Student: What are we starting from?

Tutor: A 69-residue minibinder against an SCP domain-containing protein from Bacteroidota. All structures and binding effects here are model predictions, so experiments could disagree.

Student: Here is the target: MKNKIKKLNYYLFLLLAAFFFFQGKAQDNTQEIAKLIVYETNLLRLEKNLPKLKILDTLMDLAQYHSDNMVKHGFYSHIDHQGLDPIERAERQNIKAWVRRGNTYFGIAENIANTPWFENVIGCGDTRSPKKFSKCVVQSWKDSPPHYKNIMGDYTQIGIGIAFDKKGNGYSTQKFR

And the starting binder: MKRRFVLKSLPLSPEVRESYERFFSAATNADGDGEPRRLHRYLMSSEQRAEIRQAIEDSGGAFRFEEVD

The two are predicted to dock like this:
Amino acid sequence: MKNKIKKLNYYLFLLLAAFFFFQGKAQDNTQEIAKLIVYETNLLRLEKNLPKLKILDTLMDLAQYHSDNMVKHGFYSHIDHQGLDPIERAERQNIKAWVRRGNTYFGIAENIANTPWFENVIGCGDTRSPKKFSKCVVQSWKDSPPHYKNIMGDYTQIGIGIAFDKKGNGYSTQKFR
Amino acid sequence: MKRRFVLKSLPLSPEVRESYERFFSAATNADGDGEPRRLHRYLMSSEQRAEIRQAIEDSGGAFRFEEVD
Repeated sequence: MKNKIKKLNYYLFLLLAAFFFFQGKAQDNTQEIAKLIVYETNLLRLEKNLPKLKILDTLMDLAQYHSDNMVKHGFYSHIDHQGLDPIERAERQNIKAWVRRGNTYFGIAENIANTPWFENVIGCGDTRSPKKFSKCVVQSWKDSPPHYKNIMGDYTQIGIGIAFDKKGNGYSTQKFR
Repeated sequence: MKRRFVLKSLPLSPEVRESYERFFSAATNADGDGEPRRLHRYLMSSEQRAEIRQAIEDSGGAFRFEEVD
């Protein structure tokens, strides 16, 4: 009796440890996907002779916050669970939301995408690697005129956030300043 | 002389556009250095705010205010 209970508790410990290890790998995938999305966004800009966008940590934080909230609160929108738009979210966190270029003020712009981590996504095929997933996300923005216009905008800085729900749907946020 | 701004990036009705332009101009003048500090759209009606939110959903919130005069 006692030896069976100790052995069962040991197996339960191994299952918990495996679960936490798997969660760590999912976190590592989102960081790699974010870097690849920046890289692929900049490839599109270079094709049009535009300067590369530079990663800004505060934009990365804003983008991740929005992706996390889309998963946590179950919505898919530029307007968050508190009714705030991209400018209002930056202002609420005391992050510079406007940049002057010539006689024009440019506010933070945002693209979002909802992309499955799955073996056969319509228009993309298999998305179950960081490289394939990031290509699918960026292609969906490229093929959408409003999203593509943001990628080609007169910005200098970029941030990316990515969160996955329990069903394996990825929520990507791309921010520009 | 007060700074005046025209919204260049969102397709808004004339009434909502004019209200937003006045709000942005006031926020910019209040700072004194030309940088808007905070946009408090809660002073607009709920219908005006809903129109702005729909325009943001369509465009990703790519706001551009151009100074005129």

How does it sit?

Tutor: The binder's second strand pairs through its backbone with target N103, Y105 and G107. Binder F5, F24, P36, F63 and F65 gather around the target's aromatic W98 and Y105. Its second helix lies against target S77 to I79, and binder R41 forms salt bridges with target D85 and E88. Each variant is compared with the incumbent, the best design so far.

Student: What does I56L/E66I do?

Tutor: It is predicted to be deleterious. In the second helix, L56 trades target H78 for P86 while keeping D85. On the second strand, I66 rests against target T104 but gives up glutamate's hydrogen bond to N103. Either mutation could be responsible.

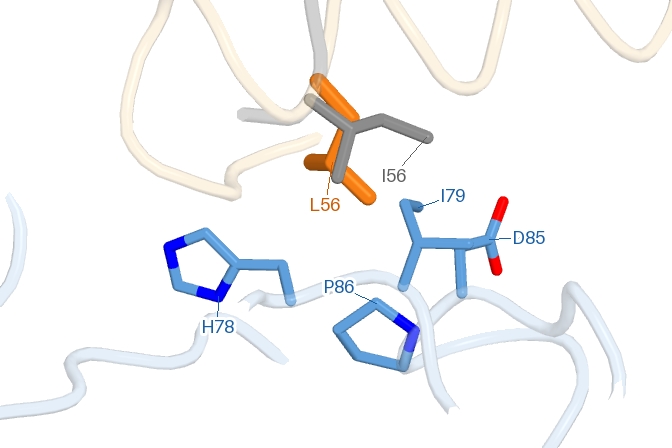
I56L near target H78, D85 and P86, with the old side chain gray, the new one orange and target residues blue. Only one of the repeated predictions is pictured each time, with dashes for its possible hydrogen bonds; the text counts only contacts that most of the models share.

Student: And R3W, near the N-terminus?

Tutor: Predicted binding is much weaker, with no reliable placement of the binder. R3 hydrogen-bonds to target Y105, despite lying near the like-charged R100. A bulky indole may not fit there.

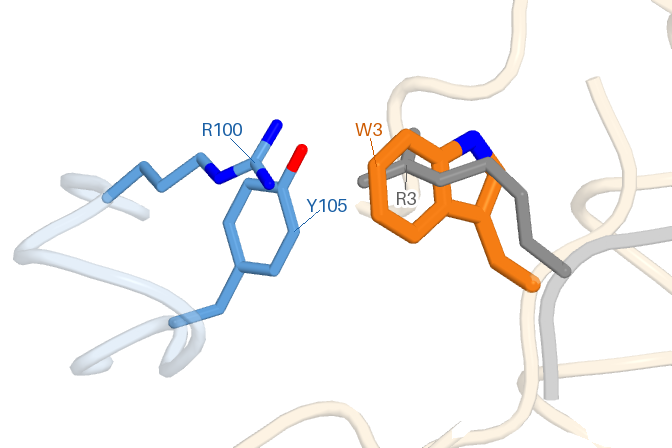
R3W overlaid on the incumbent's pose, with target R100 and Y105.

Student: What about D31S, in the first helix?

Tutor: It is expected to enhance affinity, and becomes the incumbent. Neither side chain holds a lasting contact with the target, and binder F24 and L39 actually lose contacts, so the interface doesn't explain the gain.

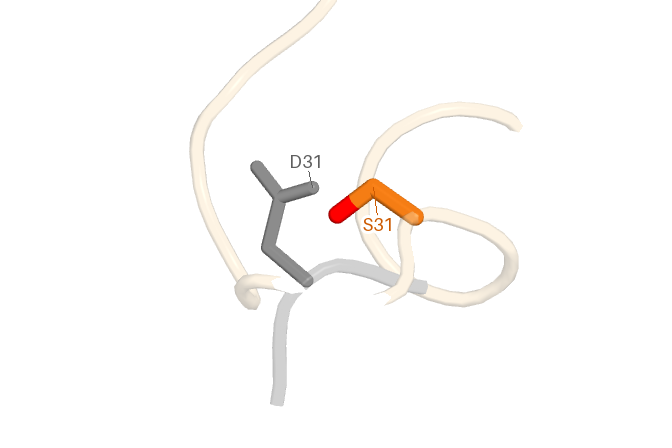
D31S, with no target residue close enough to show.

Student: How does R38H/G60I/F63E/F65L fare?

Tutor: The modelled interface deteriorates sharply, leaving the pose uncertain. In the incumbent, loop residue R38 pairs with target D85, G60's backbone bonds to target E110, and both phenylalanines lean on target W98. Putting a charge into that hydrophobic patch is plausibly costly, but no mutation is isolated.

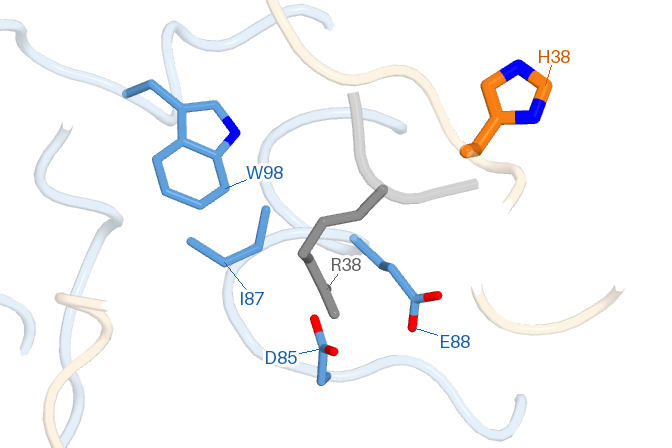
R38H overlaid on the incumbent's pose, with target D85, I87, E88 and W98.

Student: And R41H/R53P/E57I/G60S?

Tutor: This is predicted to diminish binding greatly. H41 hydrogen-bonds to target E88 but lacks arginine's salt bridges. I57 cannot hydrogen-bond to target S77 and H78 as glutamate does, and S60 shifts from target E110 to P146 and N150. P53 still meets target I79, though proline may strain the helix.

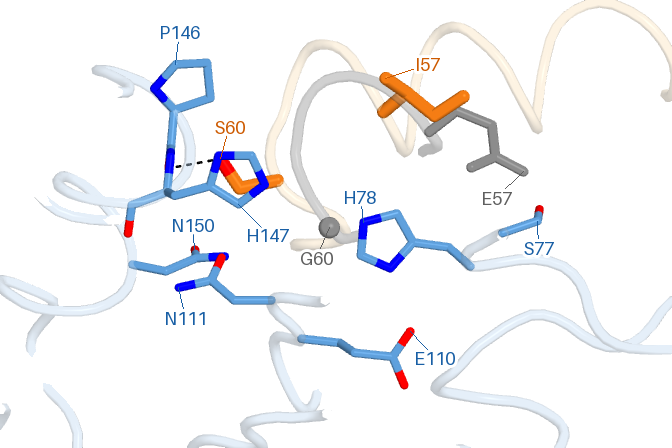
G60S and E57I, with target S77, H78, E110, P146 and N150.

Student: What happens with E67T, on the second strand?

Tutor: Predicted binding is weaker. T67 keeps the backbone pairing with target N103, but a short, neutral side chain cannot form the salt bridge to target R100, which probably explains the cost.

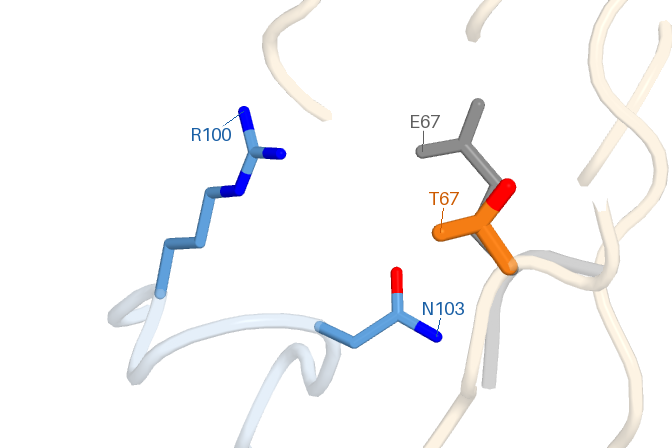
E67T, with target R100 and N103.

Student: What about P36I/F65L?

Tutor: It is predicted to be strongly deleterious, and no dependable pose emerges. P36 nestles against target W98 and Y105, and F65 against W98. Both replacements are hydrophobic, so ring shape or loop rigidity may matter beyond greasiness.

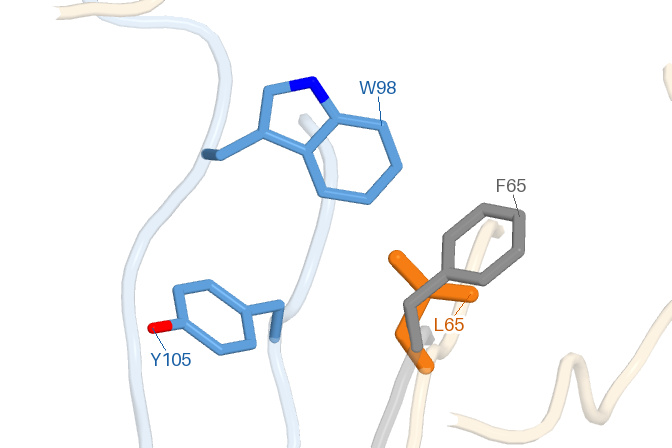
F65L, with target W98 and Y105.

Student: And F65E/E66R?

Tutor: That is expected to reduce affinity severely, again without a trustworthy pose. The binder loses the ring facing target W98 and the glutamate bonded to target N103. I suspect a carboxylate suits W98 poorly, although R66 could contribute.

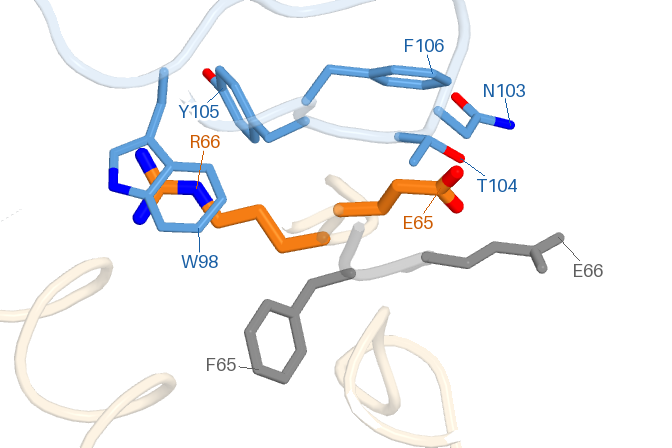
F65E and E66R, with target W98 and N103 to F106.

Student: What does Y42F do, in the long loop?

Tutor: It is predicted to be neutral, so the incumbent stays. Removing the hydroxyl ends a hydrogen bond to target E88, which appears dispensable.

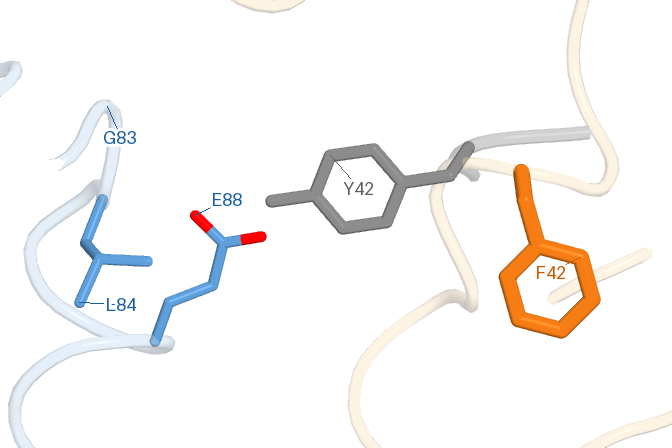
Y42F, with target G83, L84 and E88.

Student: How about T28V/R38D/S59N/A62P?

Tutor: The modelled interface improves, and this becomes the incumbent. V28, in the first helix, grazes target Y105, which binder F24 contacts again. Binder H40 gains a hydrogen bond to target E88, while N59 and P62 keep their predecessors' contacts around target N150. D38 loses the salt bridge to target D85 and sits near the like-charged E91, so not every mutation necessarily helps.

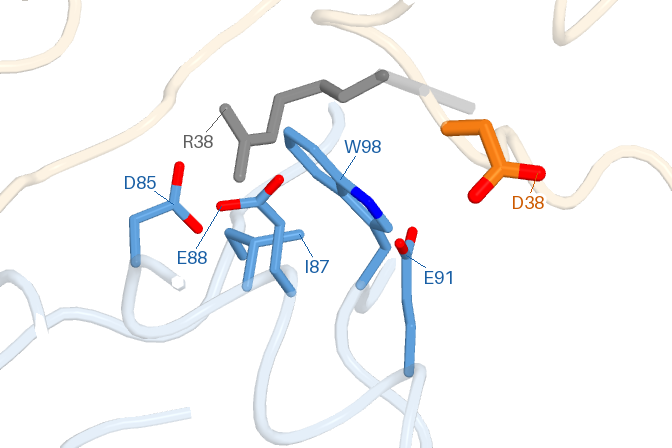
R38D, with target D85, I87, E88, E91 and W98.

Student: And G34F/L39M/H40N/F63S?

Tutor: It is predicted to diminish binding. In the long loop, F34 loses the backbone bond to target Y105, M39 leaves target W98 for E91, and N40 lets go of target E88. S63 keeps its strand pairing but no longer reaches target I87. Thinner hydrophobic packing is one possible cause.

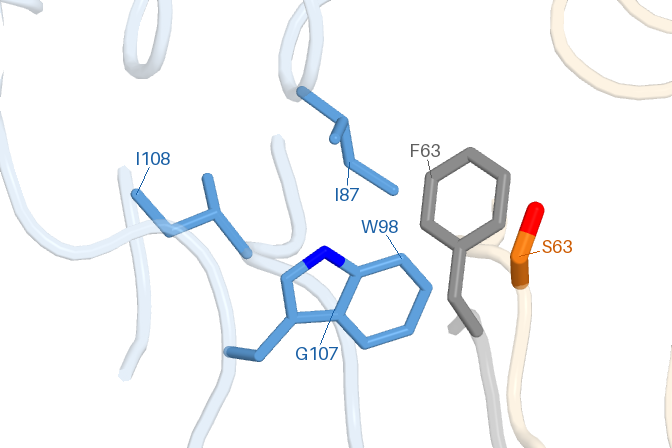
F63S, with target I87, W98 and G107.

Student: What about D38E?

Tutor: Predicted binding is essentially unchanged, and D38 stays. The longer glutamate lies against target I87 and E91 and makes a backbone bond to E91, while binder H40 loses its bond to target E88. These may offset each other.

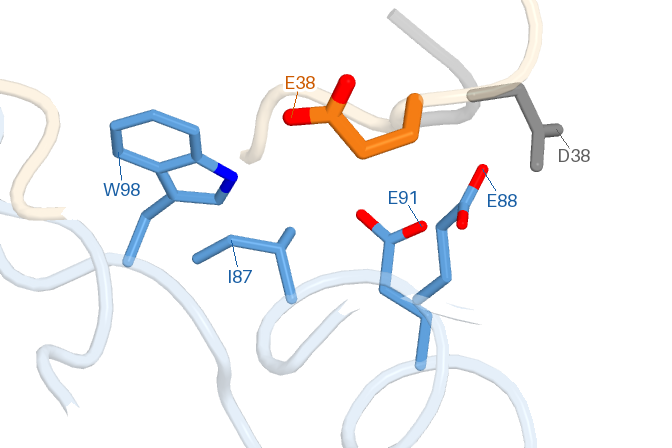
D38E, with target I87, E88, E91 and W98.

Student: And F5I, on the first strand?

Tutor: It is expected to reduce affinity. F5 sits against target Y105, whereas isoleucine only brushes it. The aromatic ring's reach and broad face seem useful here.

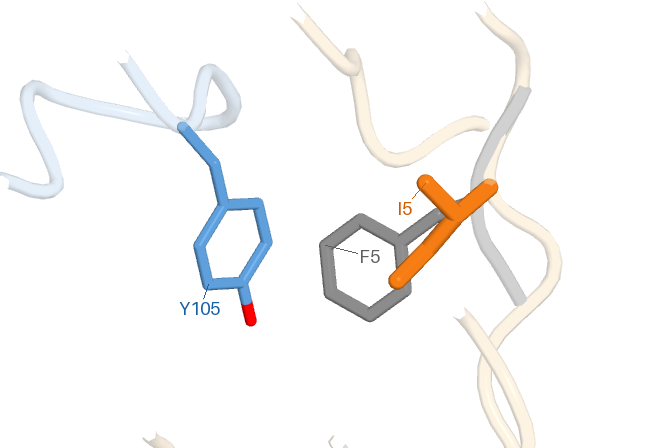
F5I, with target Y105.

Student: What does R64Y/E66K do?

Tutor: It is predicted to be beneficial, giving a new incumbent. Like arginine, Y64 contacts target T104 and F106, but it offers an aromatic ring and removes a positive charge near target K149. K66 gives up the hydrogen bond to target N103, and binder R41 regains its salt bridge with target D85. The credit can't be divided between the mutations.

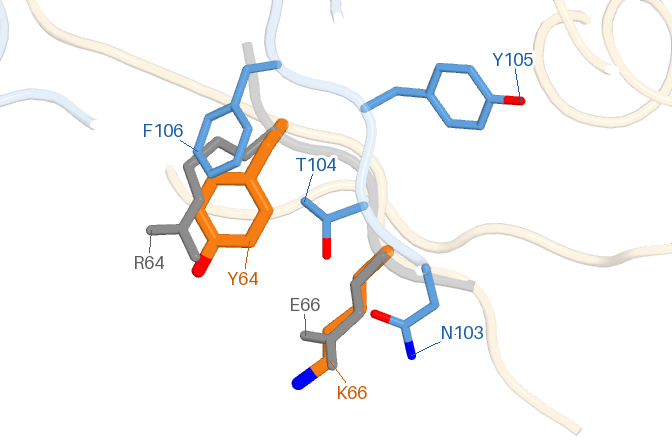
R64Y and E66K, with target N103 to F106.

Student: How does Y42F fare in this background?

Tutor: It is again predicted to be neutral and is not kept. Here neither ring engages the target consistently.

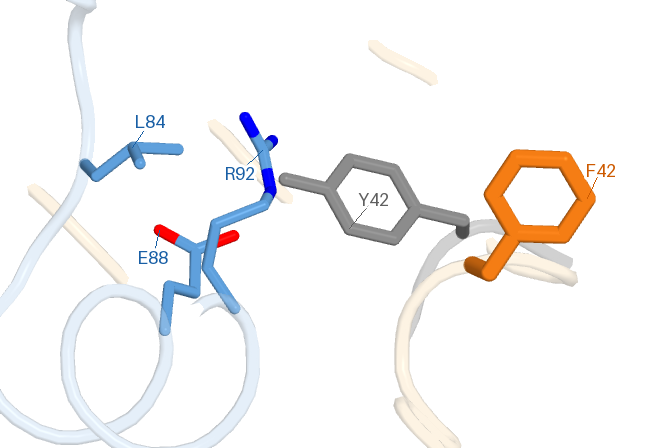
Y42F, with target L84, E88 and R92.

Student: And H40N alone?

Tutor: The modelled interface holds steady, so the incumbent remains. H40 has already lost its hold on target E88, and asparagine adds no contact.

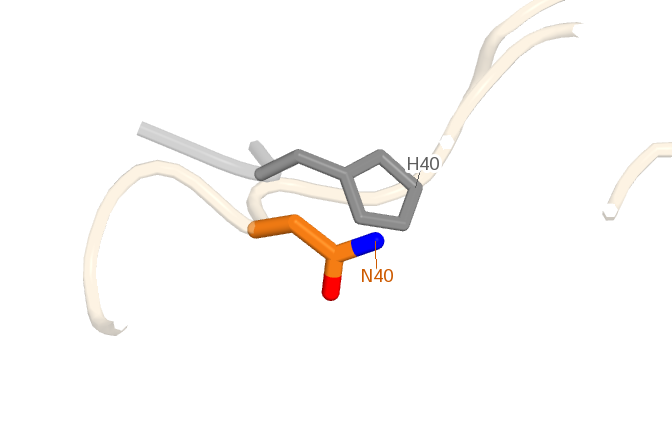
H40N, with no target residue close enough to show.

Student: What about S46P, in the second helix?

Tutor: Predicted binding is weaker. Neither residue has a stable target contact, but further along, binder R53 slips off target D85 and E57 off H78, while residues 59 to 62 gain contacts. Proline may reposition the helix, though the contacts don't settle it.

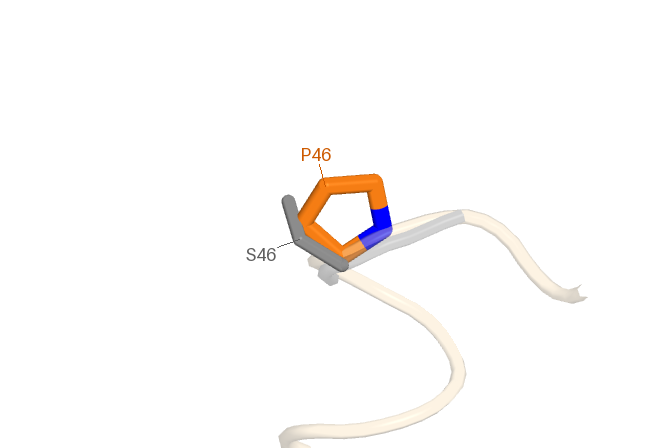
S46P with the old binder overlaid on the new pose, and no target residue close enough to show.

Student: Which design comes out best?

Tutor: The one carrying T28V/D31S/R38D/S59N/A62P/R64Y/E66K. Its predicted binding is much stronger than the starting design's, and its pose is modelled with confidence.

Its sequence is: MKRRFVLKSLPLSPEVRESYERFFSAAVNASGDGEPRDLHRYLMSSEQRAEIRQAIEDNGGPFYFKEVD

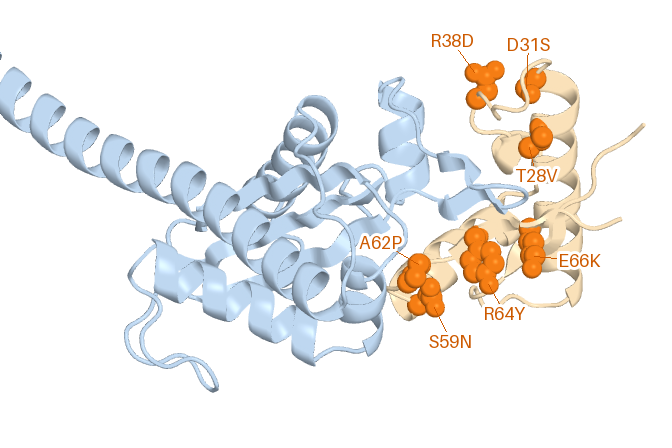
The final complex, with the target pale blue, the binder pale orange and the mutated side chains as orange spheres.

Student: So what does this target want from a binder?

Tutor: The predictions favor a strand paired with target N103 to G107, and hydrophobic rings around target W98 and Y105: binder F5, F24, P36, F63 and F65, with V28 alongside. Among these, only F5 is tested alone. Binder Y64 covers target T104 and F106.

Around that patch they favor matched polar groups: binder R41 and R53 by the acidic target D85 and E88, and binder E57 hydrogen-bonding to target S77 and H78. Glutamate beats threonine at binder position 67, although its salt bridge is absent from the final model. Binder positions 38, 40 and 42 tolerate conservative swaps.

They disfavor tryptophan at binder position 3, proline in the second helix, and variants that shrink or charge the phenylalanines facing target W98 and Y105.